Mutating a nanobody against a Lachnospiraceae poly(A) polymerase

The surface covered by the binder joined a largely hydrophobic helical face to an acidic stretch of strand and loop. It belonged to a poly(A) polymerase from Lachnospiraceae, possibly a single domain of that protein. All structures and outcomes described here were computed rather than measured, and real binding may differ.

Target sequence: MYLKRDIDIKNFLLQVTKCAEDVFFETTEGDVLNLSSTLSQYVFCSISIQPEYWVTGTIRCANASDYKILSDYLLEV

Starting nanobody sequence: QVQLQESGGGLVQPGGSLRLSCAASGTTSGFGHMGWYRQAPGKERELVASISEGGKPAYAESVEGRFTISRDNVKNTLYLQMNSLKPEDTAMYYCRDWTFGSWGQGTQVTVSS

Backbone model:
């Protein structure tokens, strides 16, 4: 599922902390960021201020039920 | 066109050290945030370390205290000093540039007794 653009990054990462298992942010250019990791959160925030570079990323939840927790930040189609 | 070329990989015994280099070319502007990924066979690619334009490093927990990321902005070169290497560090290591969206071709690190 694609991550919405122009989201509140801090609120999104706080919502990720409520998930049961790992949550991955992936790009079509091959990035894989485990958002449960402090390093990956730091990089995620750093690259998010470059909207031209942050084109389309997807969220992959290791636990399928966690998609409900993040649904306000995800594109439905 | 921005190009990244990794070097410095090899075969080393547990407890050994390696220094990876990533030479960047194809632009006169500086690079912003850069980092190292690694991917072991049958595993997902994972972020190992990052460094900001200003030189602030960050590390994955599995390598903190053993690896040191650094950069030389004059030479546009990124480094990863790897000490106290373990068999679990065996992977293809990739340089990543988040300013221009570039990847290196990777350099193999193998830690085996």
């Amino acid at each position: 599922m694609y991550l919405k653009r122009d989201i509140d990054i801090k609120n999104f990462l706080l919502q990720v902390t409520k998930c049961a298992e790992d949550v991955f942010f992936e790009t079509t250019e091959g990035d894989v960021l485990n958002l449960s990791s402090t390093l990956s959160q730091y990089v995620f925030c750093s690259i998010s201020i470059q909207p031209e570079y942050w084109v389309t990323g997807t969220i992959r939840c290791a636990n399928a039920s966690d998609y409900k927790i993040l649904s306000d930040y995800l594109l439905e189609v | 066109q921005v190009q990244l070329q990794e070097s410095g990989g090899g075969l080393v015994q547990p407890g050994g050290s390696l220094r990876l280099s990533c030479a960047a070319s194809g632009t006169t502007s500086g690079f912003g945030h850069m980092g190292w990924y690694r991917q072991a066979p049958g595993k997902e690619r994972e972020l190992v370390a990052s460094i900001s334009e200003g030189g602030k490093p960050a590390y994955a927990e599995s390598v903190e205290g053993r690896f040191t990321i650094s950069r030389d902005n004059v030479k546009n070169t990124l480094y990863l000093q790897m000490n106290s290497l373990k068999p679990e560090d065996t992977a293809m290591y990739y340089c990543r540039d988040w300013t221009f969206g570039s990847w290196g071709q990777g350099t193999q690190v193998t830690v085996s007794s």

Residues were numbered sequentially along each chain, without an antibody numbering scheme. In the starting model, the binder's framework residue Leu47 rested on target Leu39 and Val43, while Tyr37, Arg45 and Trp103 hydrogen-bonded to the target's Glu29–Val32 stretch. Binder Glu44 formed a salt bridge with target Arg60, though it also lay near the like-charged Glu26. Each candidate carried binder mutations and was compared with the current lead, initially this starting design.

The first candidate carried Trp98→Met in CDR3, where tryptophan had hydrogen-bonded to target Asp31 and packed against Val43, Ile47 and Tyr53. Taken on its own, the mutation was predicted to disfavor binding strongly, and no reliable complex emerged. A flexible methionine probably could not replace a broad ring in this hydrophobic site.

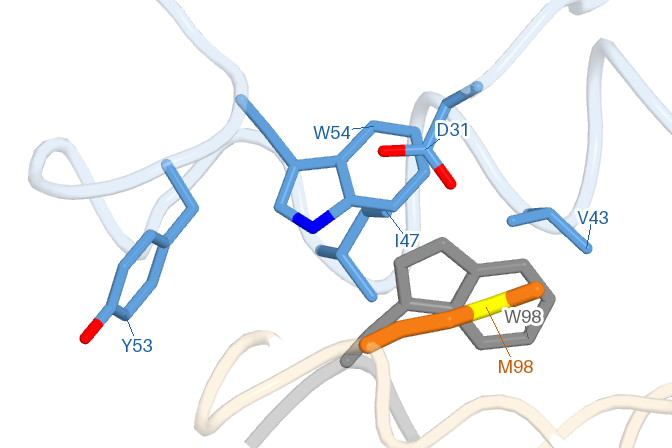
Trp98→Met near target Asp31, Val43, Ile47 and Tyr53, with the old side chain in gray, the new in orange and target residues in blue. These views use one predicted model apiece and draw its polar contacts as dashes; the text goes by what most predictions agree on, which may be fewer bonds.

Ala58→Gly removed a CDR2 methyl group that had touched target Tyr42. The resulting binder was predicted to engage the target more tightly and became the current lead. Gly58 only grazed Leu39 and Tyr42, but binder Lys56 now packed against Tyr42 and made a backbone hydrogen bond with it, suggesting that the loop could settle closer.

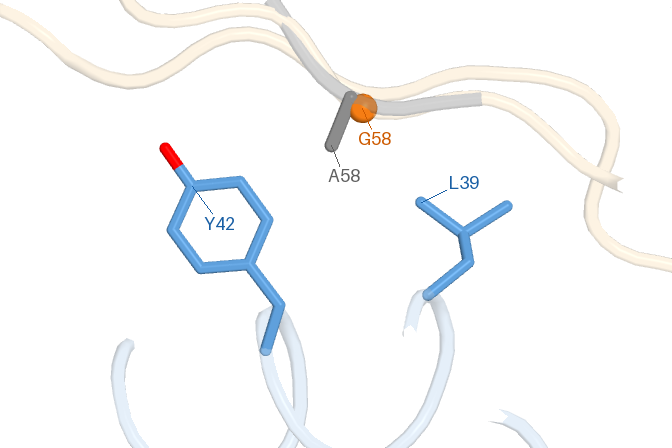
Ala58→Gly beside target Leu39 and Tyr42.

Lys56→Tyr + Arg96→Asp + Thr99→Glu altered that lysine, a threonine at the interface edge, and an arginine that formed salt bridges with target Glu29 and Asp31 and a hydrogen bond to Tyr53. Predicted binding worsened sharply, leaving no dependable pose. Two new carboxylates near an acidic surface plausibly caused repulsion, although no mutation was tested separately.

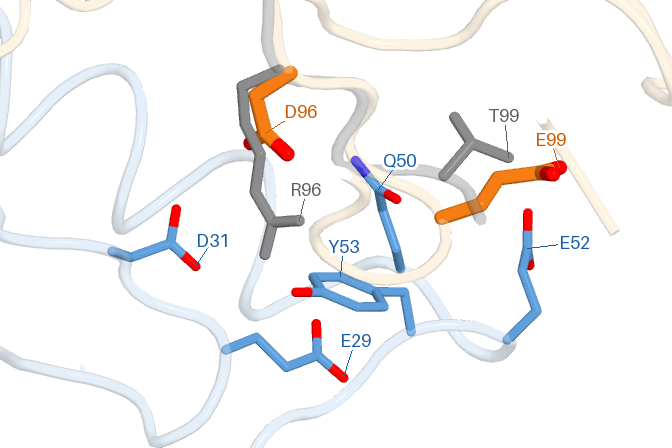
Arg96→Asp + Thr99→Glu laid onto the earlier pose, near target Glu29, Asp31 and Tyr53.

Thr28→Asp changed a CDR1 residue with no stable target contact. By itself, it appeared binding-neutral in the model and was not retained. The aspartate made no stable contact either, which probably explained why the charge was tolerated.

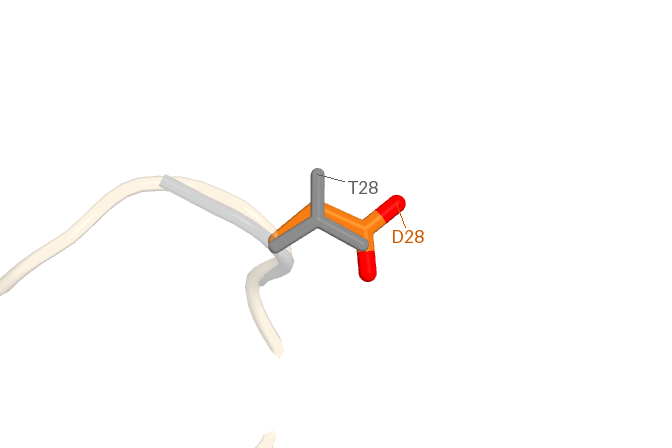
Thr28→Asp, with no target residue close enough to be drawn.

His33→Leu replaced a CDR1 side chain that lay against target Tyr42, Val43 and Ser46 and hydrogen-bonded to the serine. This binder was predicted to hold the target about as tightly as the current lead, which stayed in place. Leucine packed only on Val43, and binder Lys56 lost its Tyr42 contacts, so these interactions seemed dispensable or compensated.

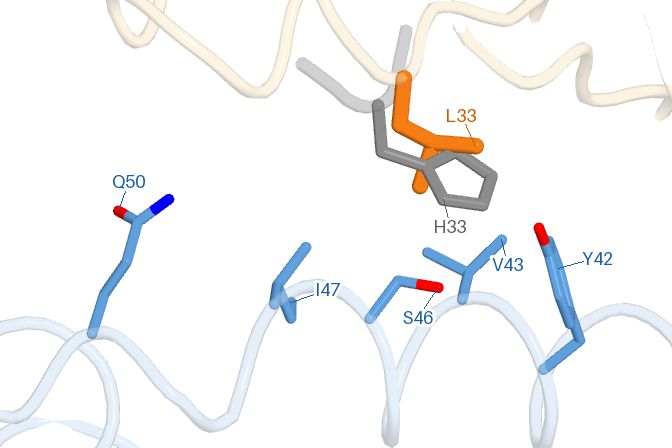
His33→Leu near target Tyr42, Val43 and Ser46.

Ser50→Ile + Gly58→Met + Arg96→Ile + Thr99→Phe placed hydrophobic side chains at three lightly contacting positions and at the arginine paired with target Glu29 and Asp31. Computed binding deteriorated greatly, and the complex could not be placed with confidence. Loss of the salt bridges was one likely cause, and crowding another.

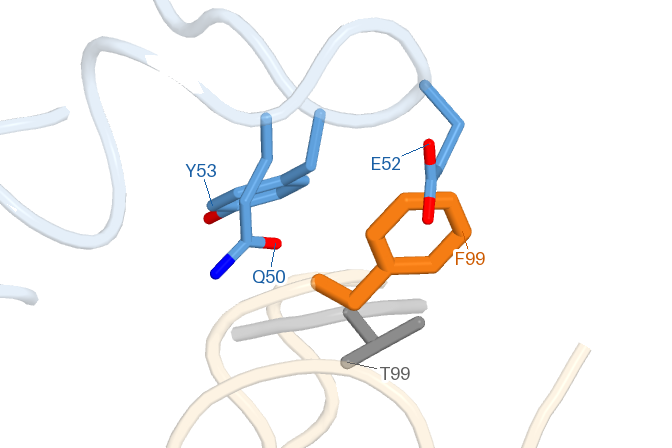
Thr99→Phe laid onto the earlier pose, near target Gln50, Glu52 and Tyr53.

Gly58→Arg + Tyr59→Trp + Trp98→Tyr + Phe100→Val changed three residues that merely brushed the target, along with the tryptophan contacting Asp31, Val43 and Ile47. Together they were predicted to disfavor binding heavily, with no credible pose. The combination left open whether tyrosine itself was unsuitable at position 98.

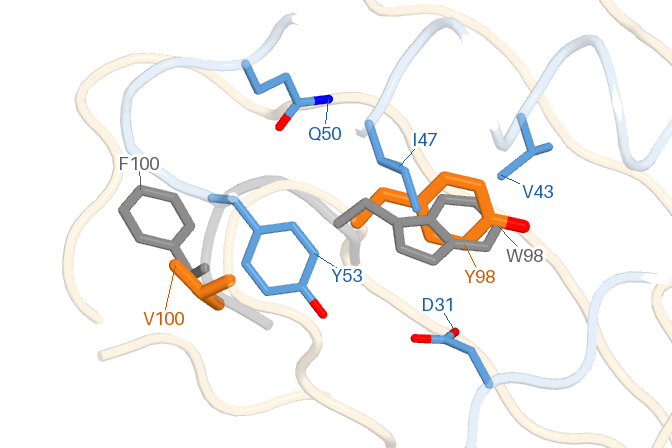
Trp98→Tyr + Phe100→Val laid onto the earlier pose, near target Asp31, Val43, Ile47 and Tyr53.

Phe31→Leu + Trp98→Phe + Gly101→Arg altered a non-contacting CDR1 residue, the same tryptophan, and a glycine that skimmed target Glu29 and Tyr53. The binder bearing them was predicted to bind more tightly and became the current lead. Phe98 packed against Asp31, Val43 and Ile47 and made backbone hydrogen bonds with Gln50 and Tyr53. Arg101 lay against Glu29, Glu52 and Tyr53, forming a salt bridge with Glu29. Leu31 made no steady contact, and binder Lys56 lost its grip on Tyr42. Keeping a ring while adding positive charge plausibly suited this surface, but the contributions could not be separated.

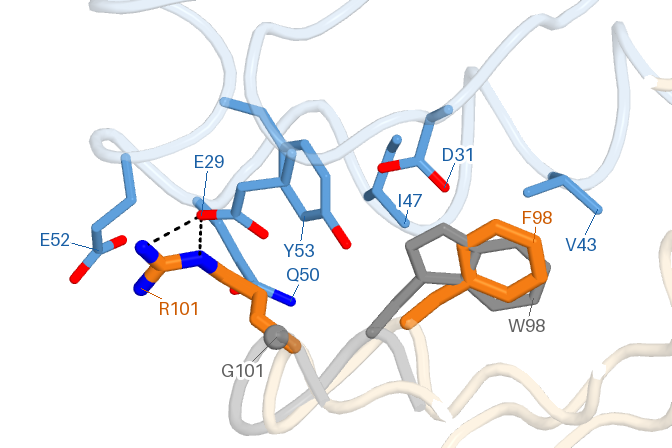
Trp98→Phe + Gly101→Arg among target Glu29, Asp31, Val43, Ile47 and Tyr53.

His33→Val + Ser52→His + Phe98→Leu + Arg101→Pro replaced both new CDR3 contact residues, the histidine bonded to target Ser46, and a non-contacting serine. Modelled binding fell steeply, and no trustworthy arrangement remained. The loss of both ring and charge may have been responsible, and proline could also have distorted the loop.

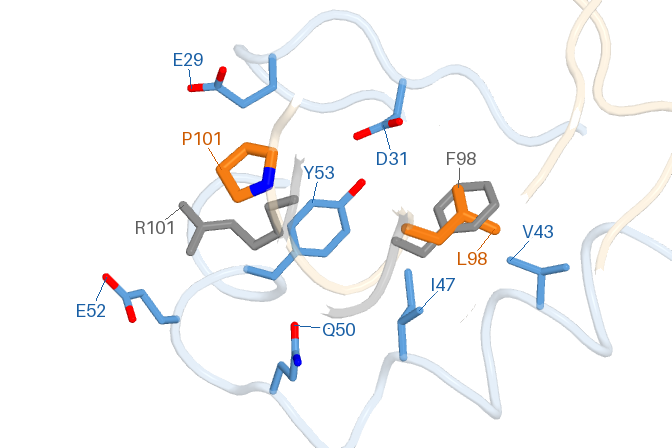
Phe98→Leu + Arg101→Pro near target Glu29, Val43, Ile47 and Tyr53.

His33→Leu was then tried in the current lead, where histidine contributed a hydrogen bond to target Ser46. Alone, it was again predicted to be roughly neutral and was set aside. Leucine touched the helix only lightly, binder Leu47 gained contact with target Leu33, and binder Phe98 lost its packing on Asp31. The bond to Ser46 apparently mattered little.

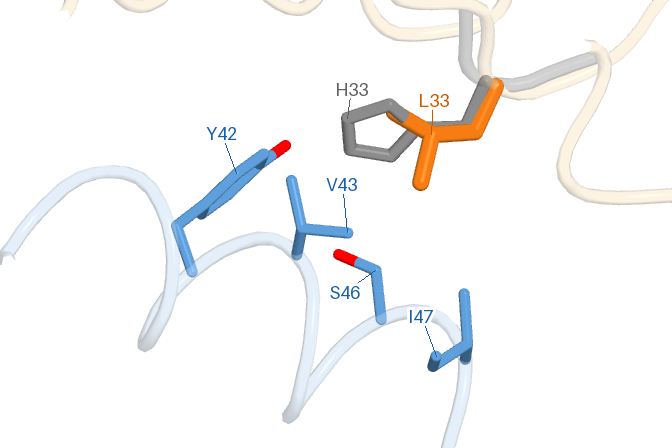
His33→Leu beside target Tyr42, Val43, Ser46 and Ile47.

Gly58→Pro + Tyr59→Trp + Arg96→Lys + Arg101→Leu changed two residues grazing target Leu39 and both arginines paired with Glu29. This binder was expected to engage far less tightly than the current lead, and had no convincing pose. Lysine kept one charge but lacked arginine's broad hydrogen-bonding group, although the CDR2 mutations could equally have been responsible.

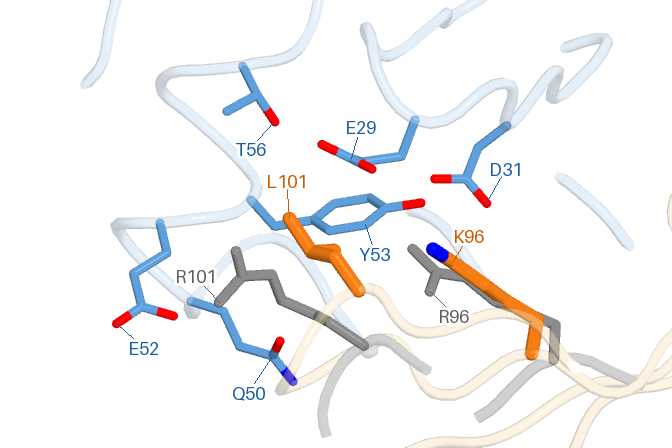
Arg96→Lys + Arg101→Leu near target Glu29, Asp31 and Tyr53.

Ser50→Lys + Lys56→Ser + Tyr59→Ser + Phe98→Lys altered three marginal CDR2 contacts and the ring resting on target Val43 and Ile47. Predicted binding worsened greatly, without a reliable complex. Placing lysines against hydrophobic residues was probably costly, despite the acidic patch nearby.

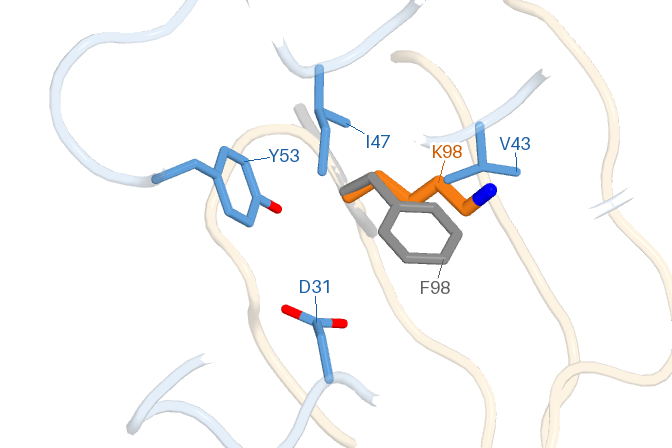
Phe98→Lys laid onto the earlier pose, near target Asp31, Val43, Ile47 and Tyr53.

Gly32→Asn + His33→Leu + Pro57→Ala + Gly58→Tyr changed two non-contacting residues, the histidine bonded to target Ser46, and the glycine beside Leu39. Taken together, they appeared to favor binding in the model, and this candidate became the current lead. Tyr58 spread across Thr38, Leu39 and Tyr42, while binder Leu33 packed on Tyr42 and Val43. Asn32 and Ala57 made no steady contact, and binder Phe98 and Trp103 no longer packed on Asp31. Since His33→Leu alone had been neutral, the tyrosine was a plausible contributor, though it had not been introduced separately.

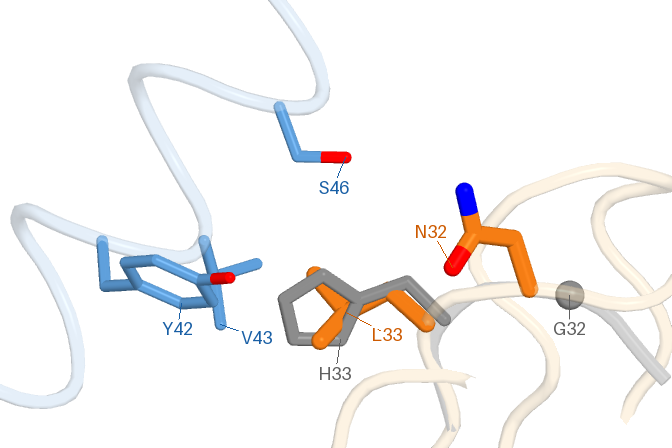
Gly32→Asn + His33→Leu near target Tyr42, Val43 and Ser46.

Ser50→Asn + Tyr58→Phe + Tyr59→Leu + Arg101→Leu replaced two light contacts, that tyrosine, and the arginine lying against target Glu29 and Tyr53. The binder bearing them was predicted to be much weaker and could not be confidently positioned. Losing the salt bridge offered one explanation, so the result did not establish a need for the tyrosine hydroxyl.

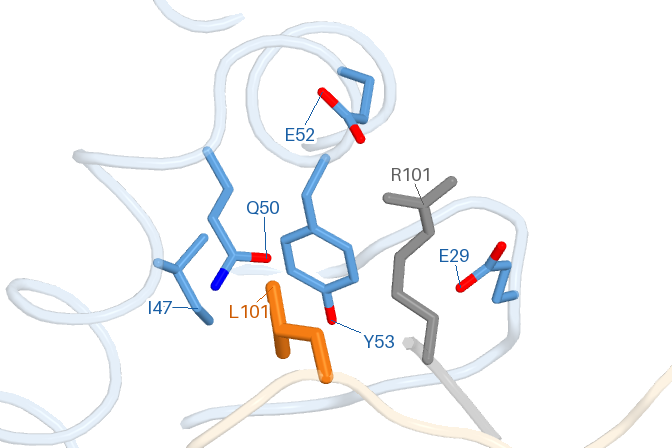
Arg101→Leu near target Glu29, Glu52 and Tyr53.

Tyr58→Val shortened only the side chain covering target Thr38, Leu39 and Tyr42. Predicted binding worsened. Valine still reached Leu39 and Tyr42 but not Thr38, and binder Leu33 lost contact with Tyr42. Renewed packing of binder Lys56 on Tyr42 and Trp103 on Asp31 did not compensate, suggesting that the ring's wider coverage mattered in this lead.

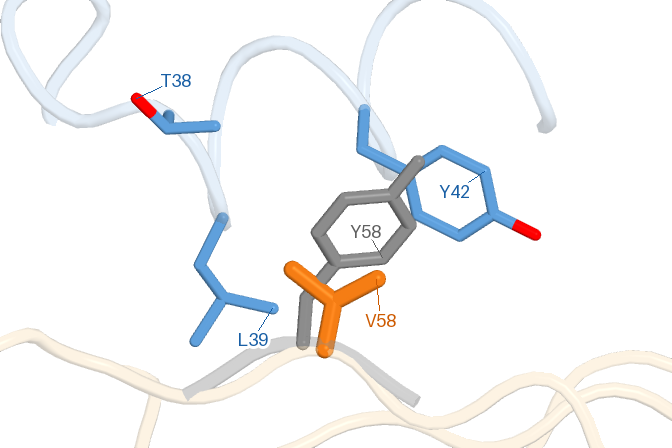
Tyr58→Val against target Thr38, Leu39 and Tyr42.

Ser50→Phe + Ser52→Arg + Tyr58→Leu + Arg101→Gly changed two serines at the edge of the helix contact, the same tyrosine, and the arginine paired with target Glu29. Collectively they were predicted to disfavor binding. Phe50 packed on Tyr42, Val43 and Ser46, and Arg52 touched Tyr42 and hydrogen-bonded to Ser46. However, Leu58 reached only Tyr42, Gly101 offered no salt bridge, and binder Leu33 shifted toward Ser46 and Ile47. The new contacts apparently did not outweigh those lost.

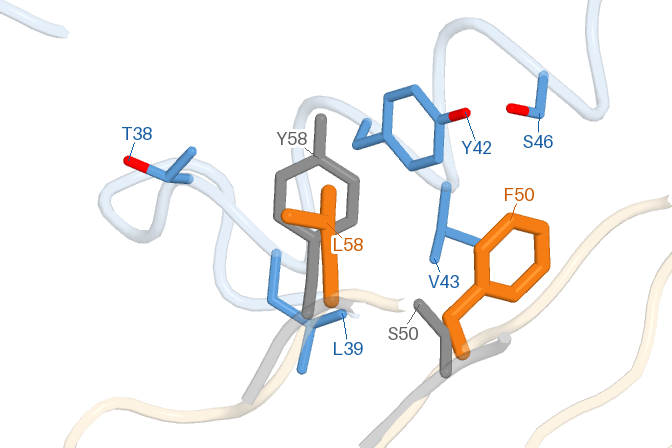
Ser50→Phe + Tyr58→Leu along target Thr38, Leu39, Tyr42, Val43 and Ser46.

The best design overall carried Phe31→Leu + Gly32→Asn + His33→Leu + Pro57→Ala + Ala58→Tyr + Trp98→Phe + Gly101→Arg. It was predicted to bind far better than the starting nanobody, with a confidently modelled interface.

Final sequence: QVQLQESGGGLVQPGGSLRLSCAASGTTSGLNLMGWYRQAPGKERELVASISEGGKAYYAESVEGRFTISRDNVKNTLYLQMNSLKPEDTAMYYCRDFTFRSWGQGTQVTVSS

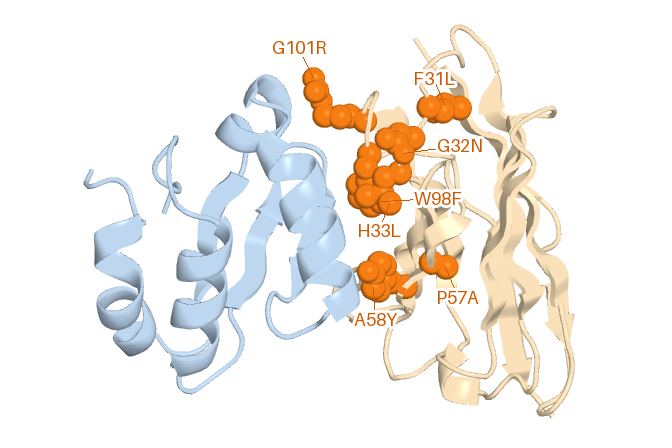
The final complex, with the target in pale blue, the binder in pale orange and side chains differing from the start as orange spheres.

Overall, the predictions favored hydrophobic cover for the target's helix and positive charge for its acidic patch. On the binder, this meant tyrosine at 58 across target Thr38, Leu39 and Tyr42, an aromatic residue at 98 against Val43 (tryptophan or phenylalanine), and arginine at 96 and 101 facing Glu29, with Arg96 also engaging Asp31. Position 33 accepted histidine or leucine. The framework residues Tyr37, Glu44, Arg45, Leu47 and Trp103 contacted the target in both the starting and final models but were never varied. The clearest mutations to avoid were methionine at 98 and, in place of tyrosine, valine at 58. Replacing either arginine or putting lysine at 98 also accompanied weaker predicted binding, although only in combination with other mutations.